# Mutations in a minibinder for a Pseudomonas Cro/CI family regulator

The starting design is a 79-residue helical minibinder, modelled against a Cro/CI family transcriptional regulator from Pseudomonas.

Starting design: SLEGALEIIKIFAAAVEREAKKLGVPVPAALRFFGRKVADFLRRVKEKPMSDQQMSKVGASMYHQAIDFIAREHRRLIQ

Target: MTYDEALKHFRTGRAIGDALRVTGSRVSQCRTAGGFSYPMQCVLEKESGGALVARREDDPAQALNDTAA

Predicted starting complex, target first:
């Protein structure tokens, strides 16, 4: 999910932070970074009951091939 | 980075605990399983640096395995 999708679901950065068990400041850092890490997205997907979908391409750190085994 | 790996571990530990409580699986059992995966992950990080993408992939795998463990334990408990 994108930051905007998570915000639409949870309504506030505070609610996103509560779902992740992080501060609102950390949520603001994720917004500035271009979204949530894939691990964070996995938690948000679970907390949304599947309404939000974790996608590797939505992780701002996902710029390279992830075939490292 | 080690700092990034610790944040991932904290986020997943909270999520694993929440899922175990939700399904009535003993939290210590779920966290012990997760803790073994964390130990393997930290050993890998110490042996060689991982990119943020690699840490994200390994972290997601640990989380999914812990969720699968909880689901299997839940099925055992309701039989």
């Amino acid at each position: 999910m994108t930051y905007d999708e998570a915000l639409k679901h949870f309504r506030t950065g505070r609610a996103i932070g509560d779902a992740l068990r992080v501060t609102g400041s950390r949520v603001s850092q994720c917004r500035t970074a271009g979204g949530f890490s894939y691990p964070m997205q996995c938690v948000l997907e679970k907390e949304s009951g599947g309404a939000l979908v974790a996608r590797r391409e939505d992780d701002p750190a996902q710029a390279l091939n992830d075939t490292a085994a | 980075s080690l700092e990034g790996a610790l944040e991932i571990i904290k986020i997943f530990a909270a999520a694993v605990e929440r899922e175990a409580k939700k399904l009535g699986v003993p939290v210590p059992a779920a966290l012990r399983f997760f803790g073994r995966k964390v130990a393997d992950f930290l050993r890998r990080v110490k042996e060689k640096p991982m990119s943020d993408q690699q840490m994200s992939k390994v972290g997601a795998s640990m989380y999914h395995q812990a969720i699968d463990f909880i689901a299997r334990e839940h099925r055992r408990l309701i039989q």

The binder meets the target with helices 1 and 3. On helix 1, Ile8, Ile11, Phe12 and Ala15 cover a nonpolar patch formed by target Val22, Pro39, Met40 and Val43. Around it, binder Glu7, Arg18 and Glu19 form salt bridges with target Arg26, Glu47 and Lys46, respectively. On helix 3, Ser56 rests against target Pro39, Ala60 against target Tyr38, and Tyr63 against target Cys42.

All structures and binding effects here are model predictions, so experiments could show something different.

## Glu7Trp + Ala15Gln

Q: Which word fits the predicted binding of Glu7Trp + Ala15Gln: stronger or weaker?

A: Weaker, by far. In the starting design, binder Glu7 pairs with target Arg26 and the small Ala15 lies against target Val43. The variant has no reliable placement. Either the lost charge or crowding at position 15 could be responsible.

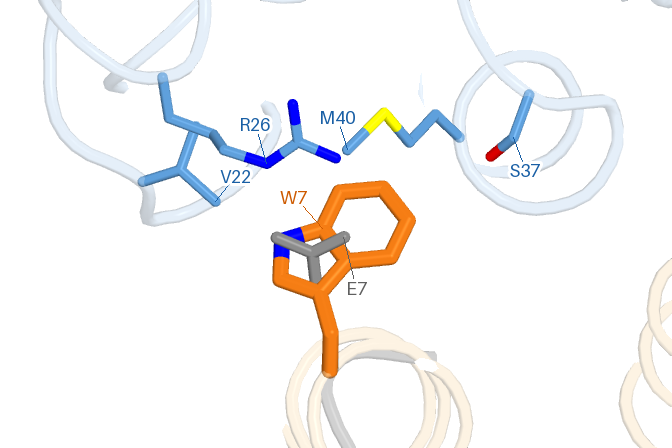
Glu7Trp overlaid on the earlier pose, with the old side chain gray, the new one orange, and target Val22, Arg26, Ser37 and Met40 blue. These views use one predicted model apiece and draw its polar contacts as dashes; the discussion ignores those that don't recur across predictions.

## Phe12Tyr

Q: In the model, would Phe12Tyr make this design worse at binding or better?

A: Much worse. Binder Phe12 sits on target Pro39 and Val43, and with tyrosine no dependable pose emerges. The added hydroxyl may be too bulky or too polar for that patch.

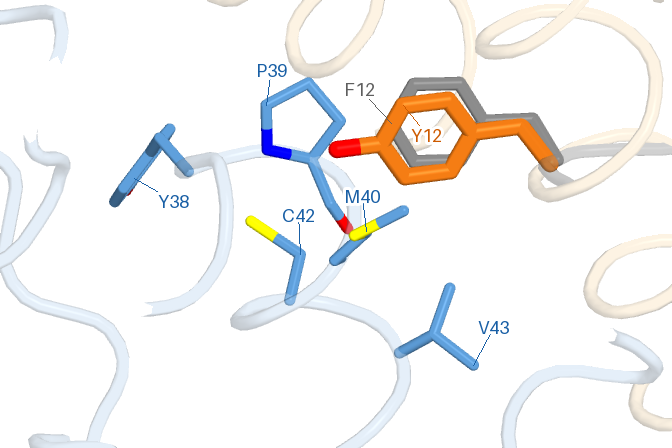
Phe12Tyr overlaid on the earlier pose, near target Pro39, Cys42 and Val43.

## Glu19Met

Q: Does Glu19Met compromise predicted binding relative to the starting design?

A: Yes, severely. Uncharged methionine cannot reproduce the salt bridge from binder Glu19 to target Lys46, which may be why the variant's placement is uncertain.

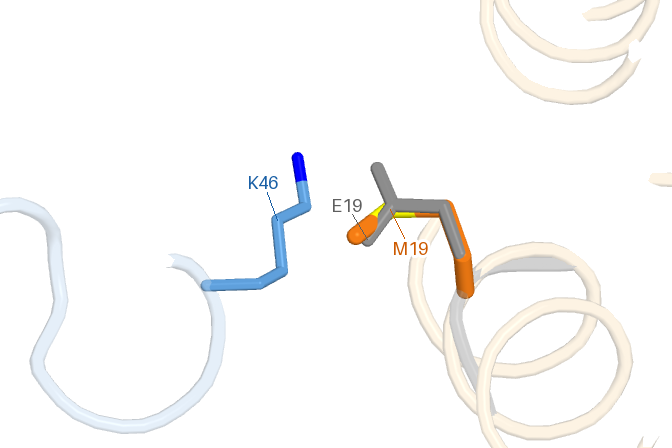
Glu19Met overlaid on the earlier pose, beside target Lys46.

## Phe12Leu

Q: Would Phe12Leu be expected to loosen the binder's hold?

A: No, the hold would probably tighten, and this variant becomes the current lead. Leucine keeps the contact with target Pro39 but gives up target Val43. That valine also loses binder Ile11 and gains binder Tyr63. A smaller nonpolar side chain may let the two helices settle more comfortably.

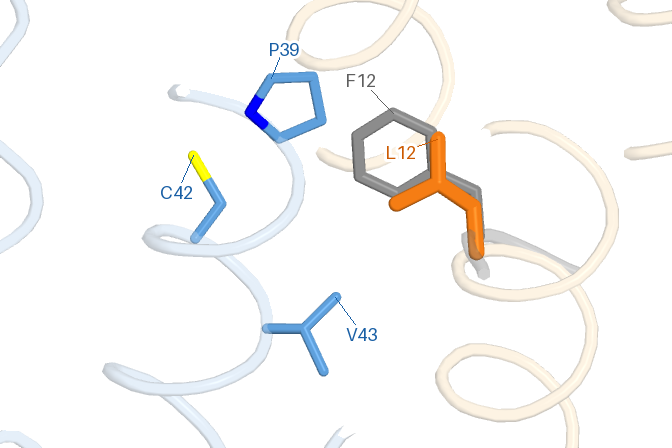
Phe12Leu with target Pro39, Cys42 and Val43.

## Tyr63Arg

Q: Is predicted binding stronger or weaker with Tyr63Arg?

A: Far weaker. In the current lead, Tyr63 covers target Cys42 and Val43, while the variant cannot be placed with confidence. A flexible, charged side chain probably suits this nonpolar surface poorly.

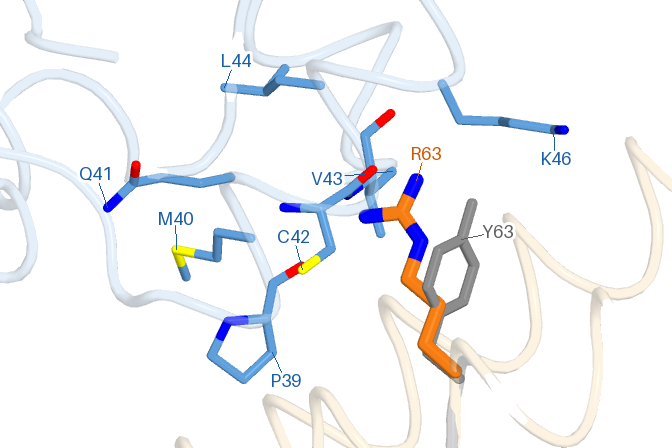
Tyr63Arg overlaid on the earlier pose, near target Cys42, Val43 and Lys46.

## Ser56Trp

Q: Would Ser56Trp make modelled binding worse or better?

A: Worse. In the current lead, Ser56 touches target Pro39 and hydrogen-bonds to target Asp59. Tryptophan lies against target Ser37 and Pro39 without that bond, and the extra contact apparently does not make up for its bulk.

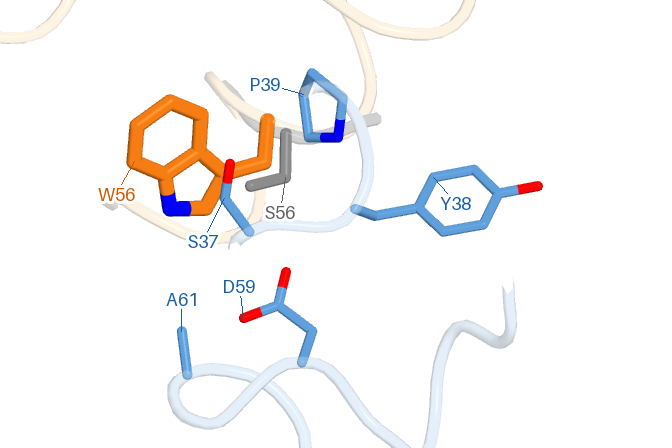
Ser56Trp with target Ser37, Pro39 and Asp59.

## Glu19Tyr + Tyr63Trp

Q: Does Glu19Tyr + Tyr63Trp compromise predicted binding relative to the current lead?

A: Yes, greatly. The step removes the binder's charged partner for target Lys46 and enlarges the ring that covers target Cys42 and Val43. No trustworthy pose results, and the two effects cannot be separated.

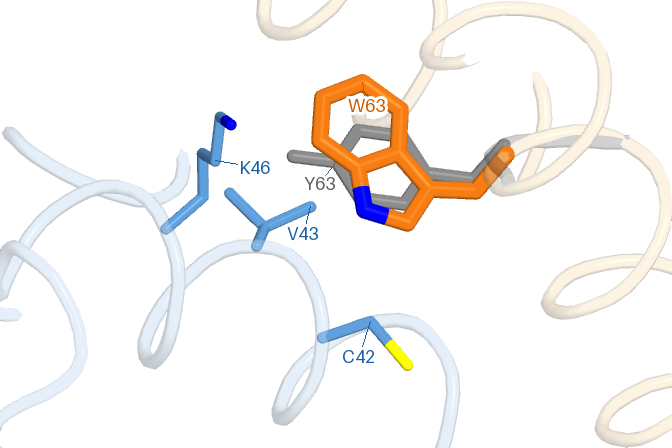
Tyr63Trp overlaid on the earlier pose, with target Cys42, Val43 and Lys46.

## Ile8Asp

Q: Is Ile8Asp likely to weaken the modelled hold on the target?

A: No, it is predicted to tighten considerably, and Asp8 joins Leu12 in the current lead. Aspartate keeps isoleucine's contact with target Pro39 and adds a hydrogen bond to target Ser37, suggesting that this edge of the patch rewards a polar partner. Elsewhere, binder Ile11 gains target Leu20 and binder Ile67 gains target Lys46, while binder Glu7 and Ser56 no longer rest against target Arg26 and Pro39, respectively.

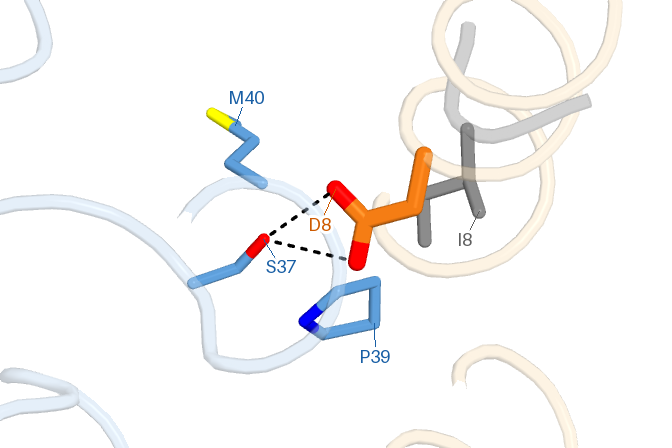
Ile8Asp with target Ser37, Pro39 and Met40.

## Ser56Trp in the Asp8 design

Q: With binder Asp8 in place, is computed binding stronger or weaker after Ser56Trp?

A: Much weaker. Binder Ser56 now hydrogen-bonds to target Gln62, and tryptophan trades that bond for contact with target Tyr38 and Pro39. Again the large ring seems hard to accommodate.

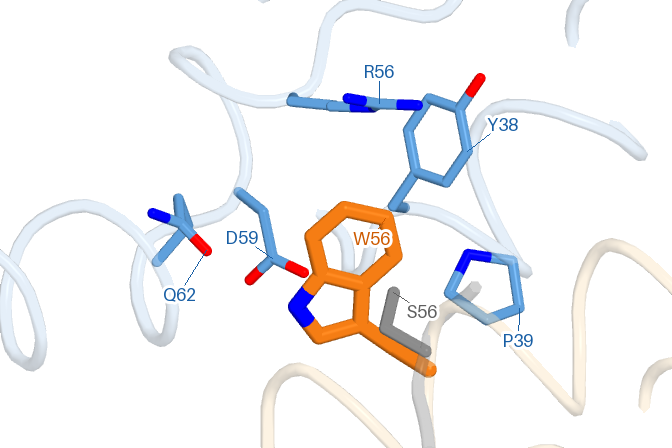
Ser56Trp with target Tyr38, Pro39 and Gln62.

## Asp8Ile + Gln53Arg

Q: Would Asp8Ile + Gln53Arg be predicted to bind worse or better?

A: Far worse. Binder Ile8 still touches target Pro39, but the hydrogen bond to target Ser37 disappears, as do the contacts of binder Ile11 with target Leu20 and binder Ile67 with target Lys46. Binder Arg53 adds a hydrogen bond to its target neighbor Gln62, and binder Glu17 gains a salt bridge to target Arg21. Given the effect of Ile8Asp alone, its reversal is the likelier cause.

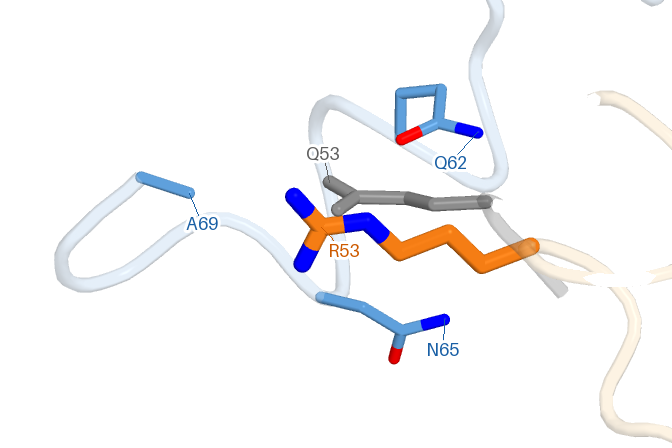
Gln53Arg with target Gln62, Asn65 and Ala69.

## Ala14Ser

Q: Does Ala14Ser compromise computed binding?

A: No, it roughly matches the current lead, which keeps Ala14. Both small side chains lie against target Arg21, and the hydroxyl brings no evident benefit.

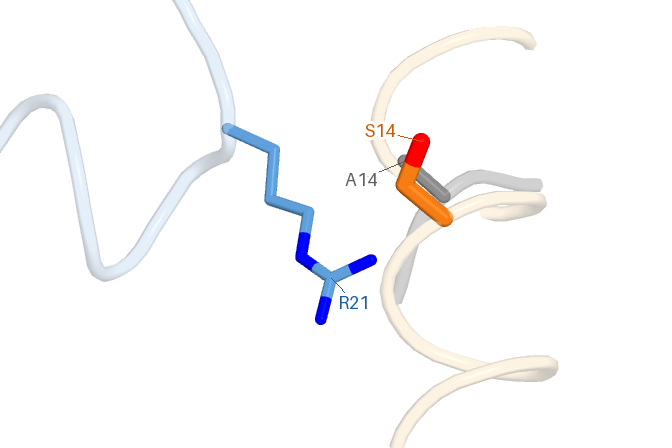
Ala14Ser beside target Arg21.

## Arg18His + Tyr63Ser

Q: Would Arg18His + Tyr63Ser be expected to weaken the binder's grip?

A: Yes, substantially. In the current lead, Arg18 hydrogen-bonds to the backbone of target Asp18 and Ala19 and pairs with target Glu47. The variant adopts a different pose, with His18 against target Cys42, Glu45 and Lys46 and hydrogen-bonded to that glutamate. Binder Ser63 only grazes target Pro39, abandoning tyrosine's place on target Cys42 and Val43. Either mutation could drive the shift.

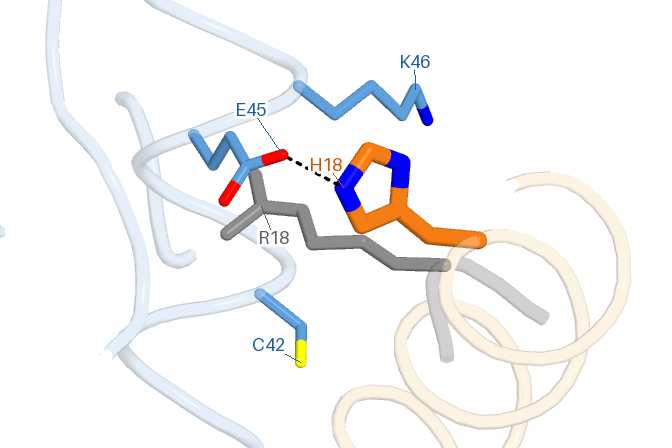
Arg18His with target Cys42, Glu45 and Lys46, the old binder overlaid on the new pose.

## Tyr63Leu

Q: Stronger or weaker: which describes predicted binding with Tyr63Leu?

A: Weaker, by a wide margin. Leucine reaches target Cys42 but misses target Val43, whereas tyrosine spans both. Nonpolar character alone seems insufficient without the ring's shape and reach.

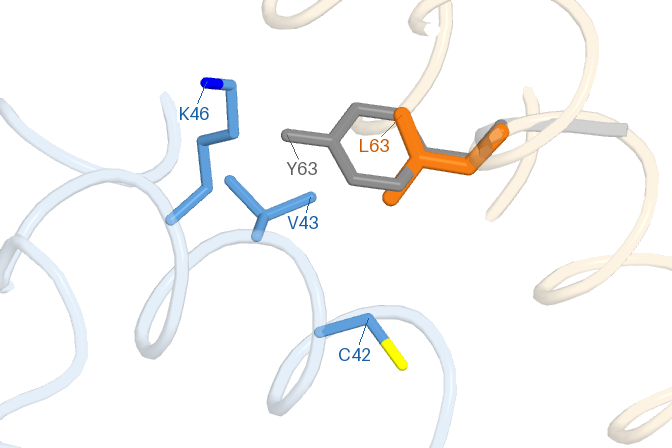
Tyr63Leu with target Cys42, Val43 and Lys46.

## Ser56Ala + Lys57Asp

Q: In the model, does Ser56Ala + Lys57Asp make binding worse or better?

A: Better, and both mutations enter the current lead. Binder Ala56 exchanges serine's hydrogen bond to target Gln62 for contact with target Pro39. Where binder Lys57 puts a positive charge near target Arg56, Asp57 forms a salt bridge. Turning repulsion into attraction plausibly helps, although neither mutation is tested alone.

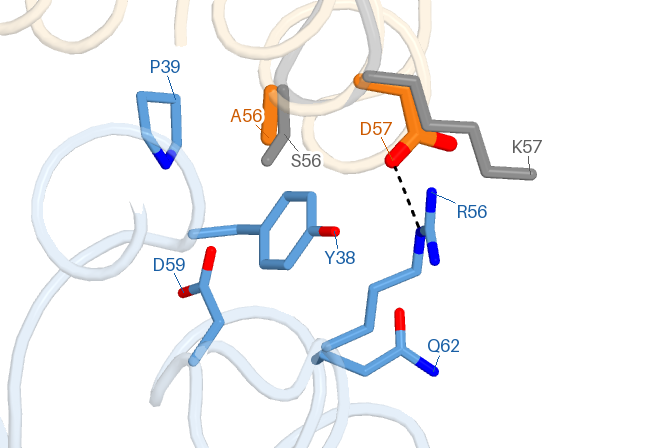
Ser56Ala + Lys57Asp with target Pro39, Arg56 and Gln62.

## Ala56Leu

Q: Does Ala56Leu set predicted binding back from the current lead?

A: Yes, sharply. Both side chains touch target Pro39, so the contacts do not explain the drop. Together with the tryptophan steps, it suggests limited room here.

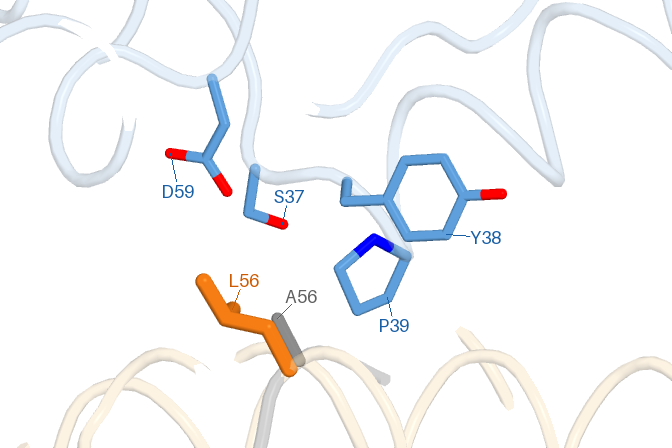
Ala56Leu with target Ser37, Tyr38, Pro39 and Asp59.

## Tyr63Thr

Q: Would Tyr63Thr likely compromise the modelled hold?

A: Yes, heavily. The variant has no well-defined placement. Short, branched threonine probably cannot cover target Cys42 and Val43 as tyrosine does, and it is also a poor helix former.

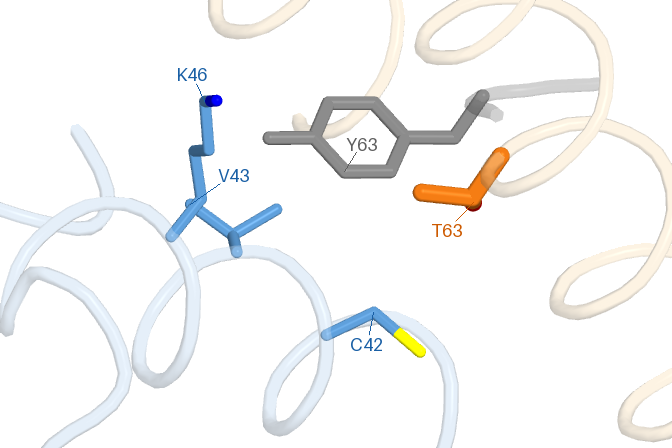
Tyr63Thr with target Cys42, Val43 and Lys46.

## Arg18Tyr + Ala60Trp

Q: Is Arg18Tyr + Ala60Trp predicted to be a stronger or weaker binder?

A: A much weaker one. Large rings replace binder Arg18, which pairs with target Glu47, and binder Ala60, which sits against target Tyr38. Crowding at either site is plausible, but there is no reliable pose to show it.

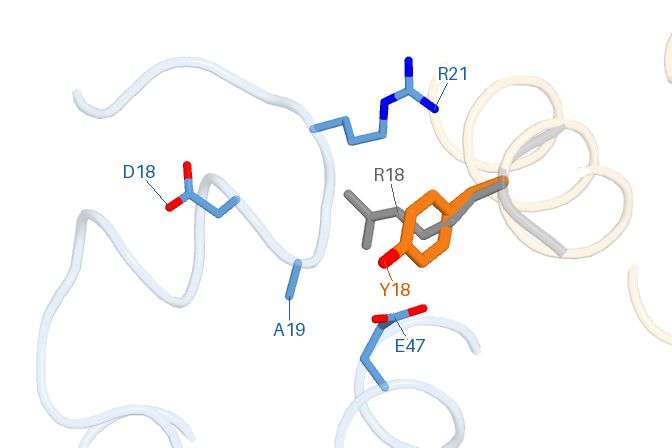
Arg18Tyr overlaid on the earlier pose, with target Asp18, Ala19, Arg21 and Glu47.

## Glu19Pro + Ile67Glu

Q: Would Glu19Pro + Ile67Glu leave computed binding worse or better?

A: Far worse. Both original residues touch target Lys46. Binder Glu67 takes over the salt bridge from Glu19, while Pro19 makes no lasting contact. Proline may disturb helix 1, or the relocated bridge may be a poor substitute.

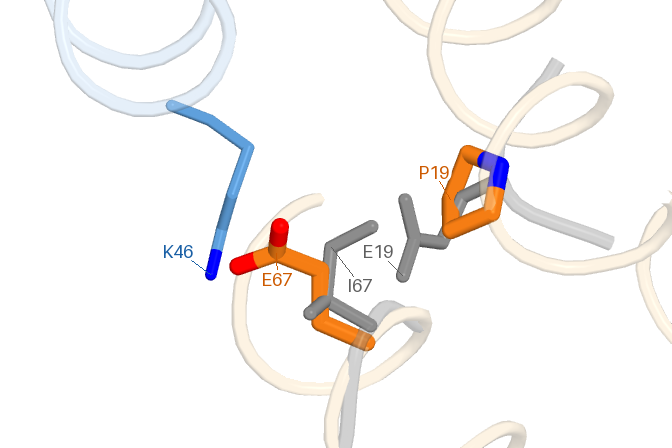
Glu19Pro + Ile67Glu with target Lys46.

## Arg18Ser

Q: Does Arg18Ser compromise predicted binding?

A: No, it is about equal, and the current lead keeps Arg18. Serine gives up the salt bridge to target Glu47 and the backbone bonds to target Asp18 and Ala19, and binder Ile11 loses target Leu20. In return, a hydrogen bond to target Arg21 replaces a close approach of like charges, which may offset those losses.

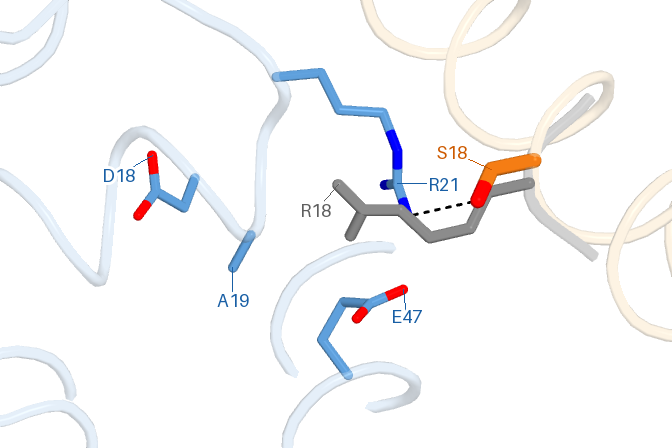
Arg18Ser with target Asp18, Ala19, Arg21 and Glu47.

## Ile8Asp + Phe12Leu + Ser56Ala + Lys57Asp

The best design in the series carries these four mutations. Its predicted binding is far better than that of the starting design, and its interface is modelled with confidence.

Final design: SLEGALEDIKILAAAVEREAKKLGVPVPAALRFFGRKVADFLRRVKEKPMSDQQMADVGASMYHQAIDFIAREHRRLIQ

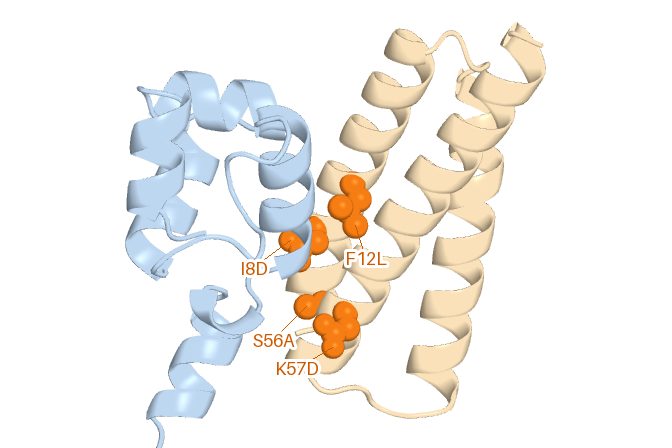
The final complex, with the target pale blue, the binder pale orange and the side chains that differ from the start as orange spheres.

## What this target wants from a binder

The predictions favor a nonpolar center over target Pro39, Met40, Cys42 and Val43, supplied by binder Ile11, Leu12, Ala15 and Tyr63. Leucine is preferred to either aromatic tried at position 12, while tyrosine at 63 outperforms arginine, leucine and threonine.

Around that center, they favor matched polar partners: binder Asp8 for target Ser37, binder Glu19 for target Lys46, and probably binder Asp57 for target Arg56. Binder positions 14 and 18, beside target Arg21, each tolerate serine.

The models argue against bulk at binder position 56, where alanine or serine fits, and against removing Asp8, Glu19 or Tyr63. Keeping binder Ala15 and Ala60 small also looks prudent, though that evidence comes only from paired mutations.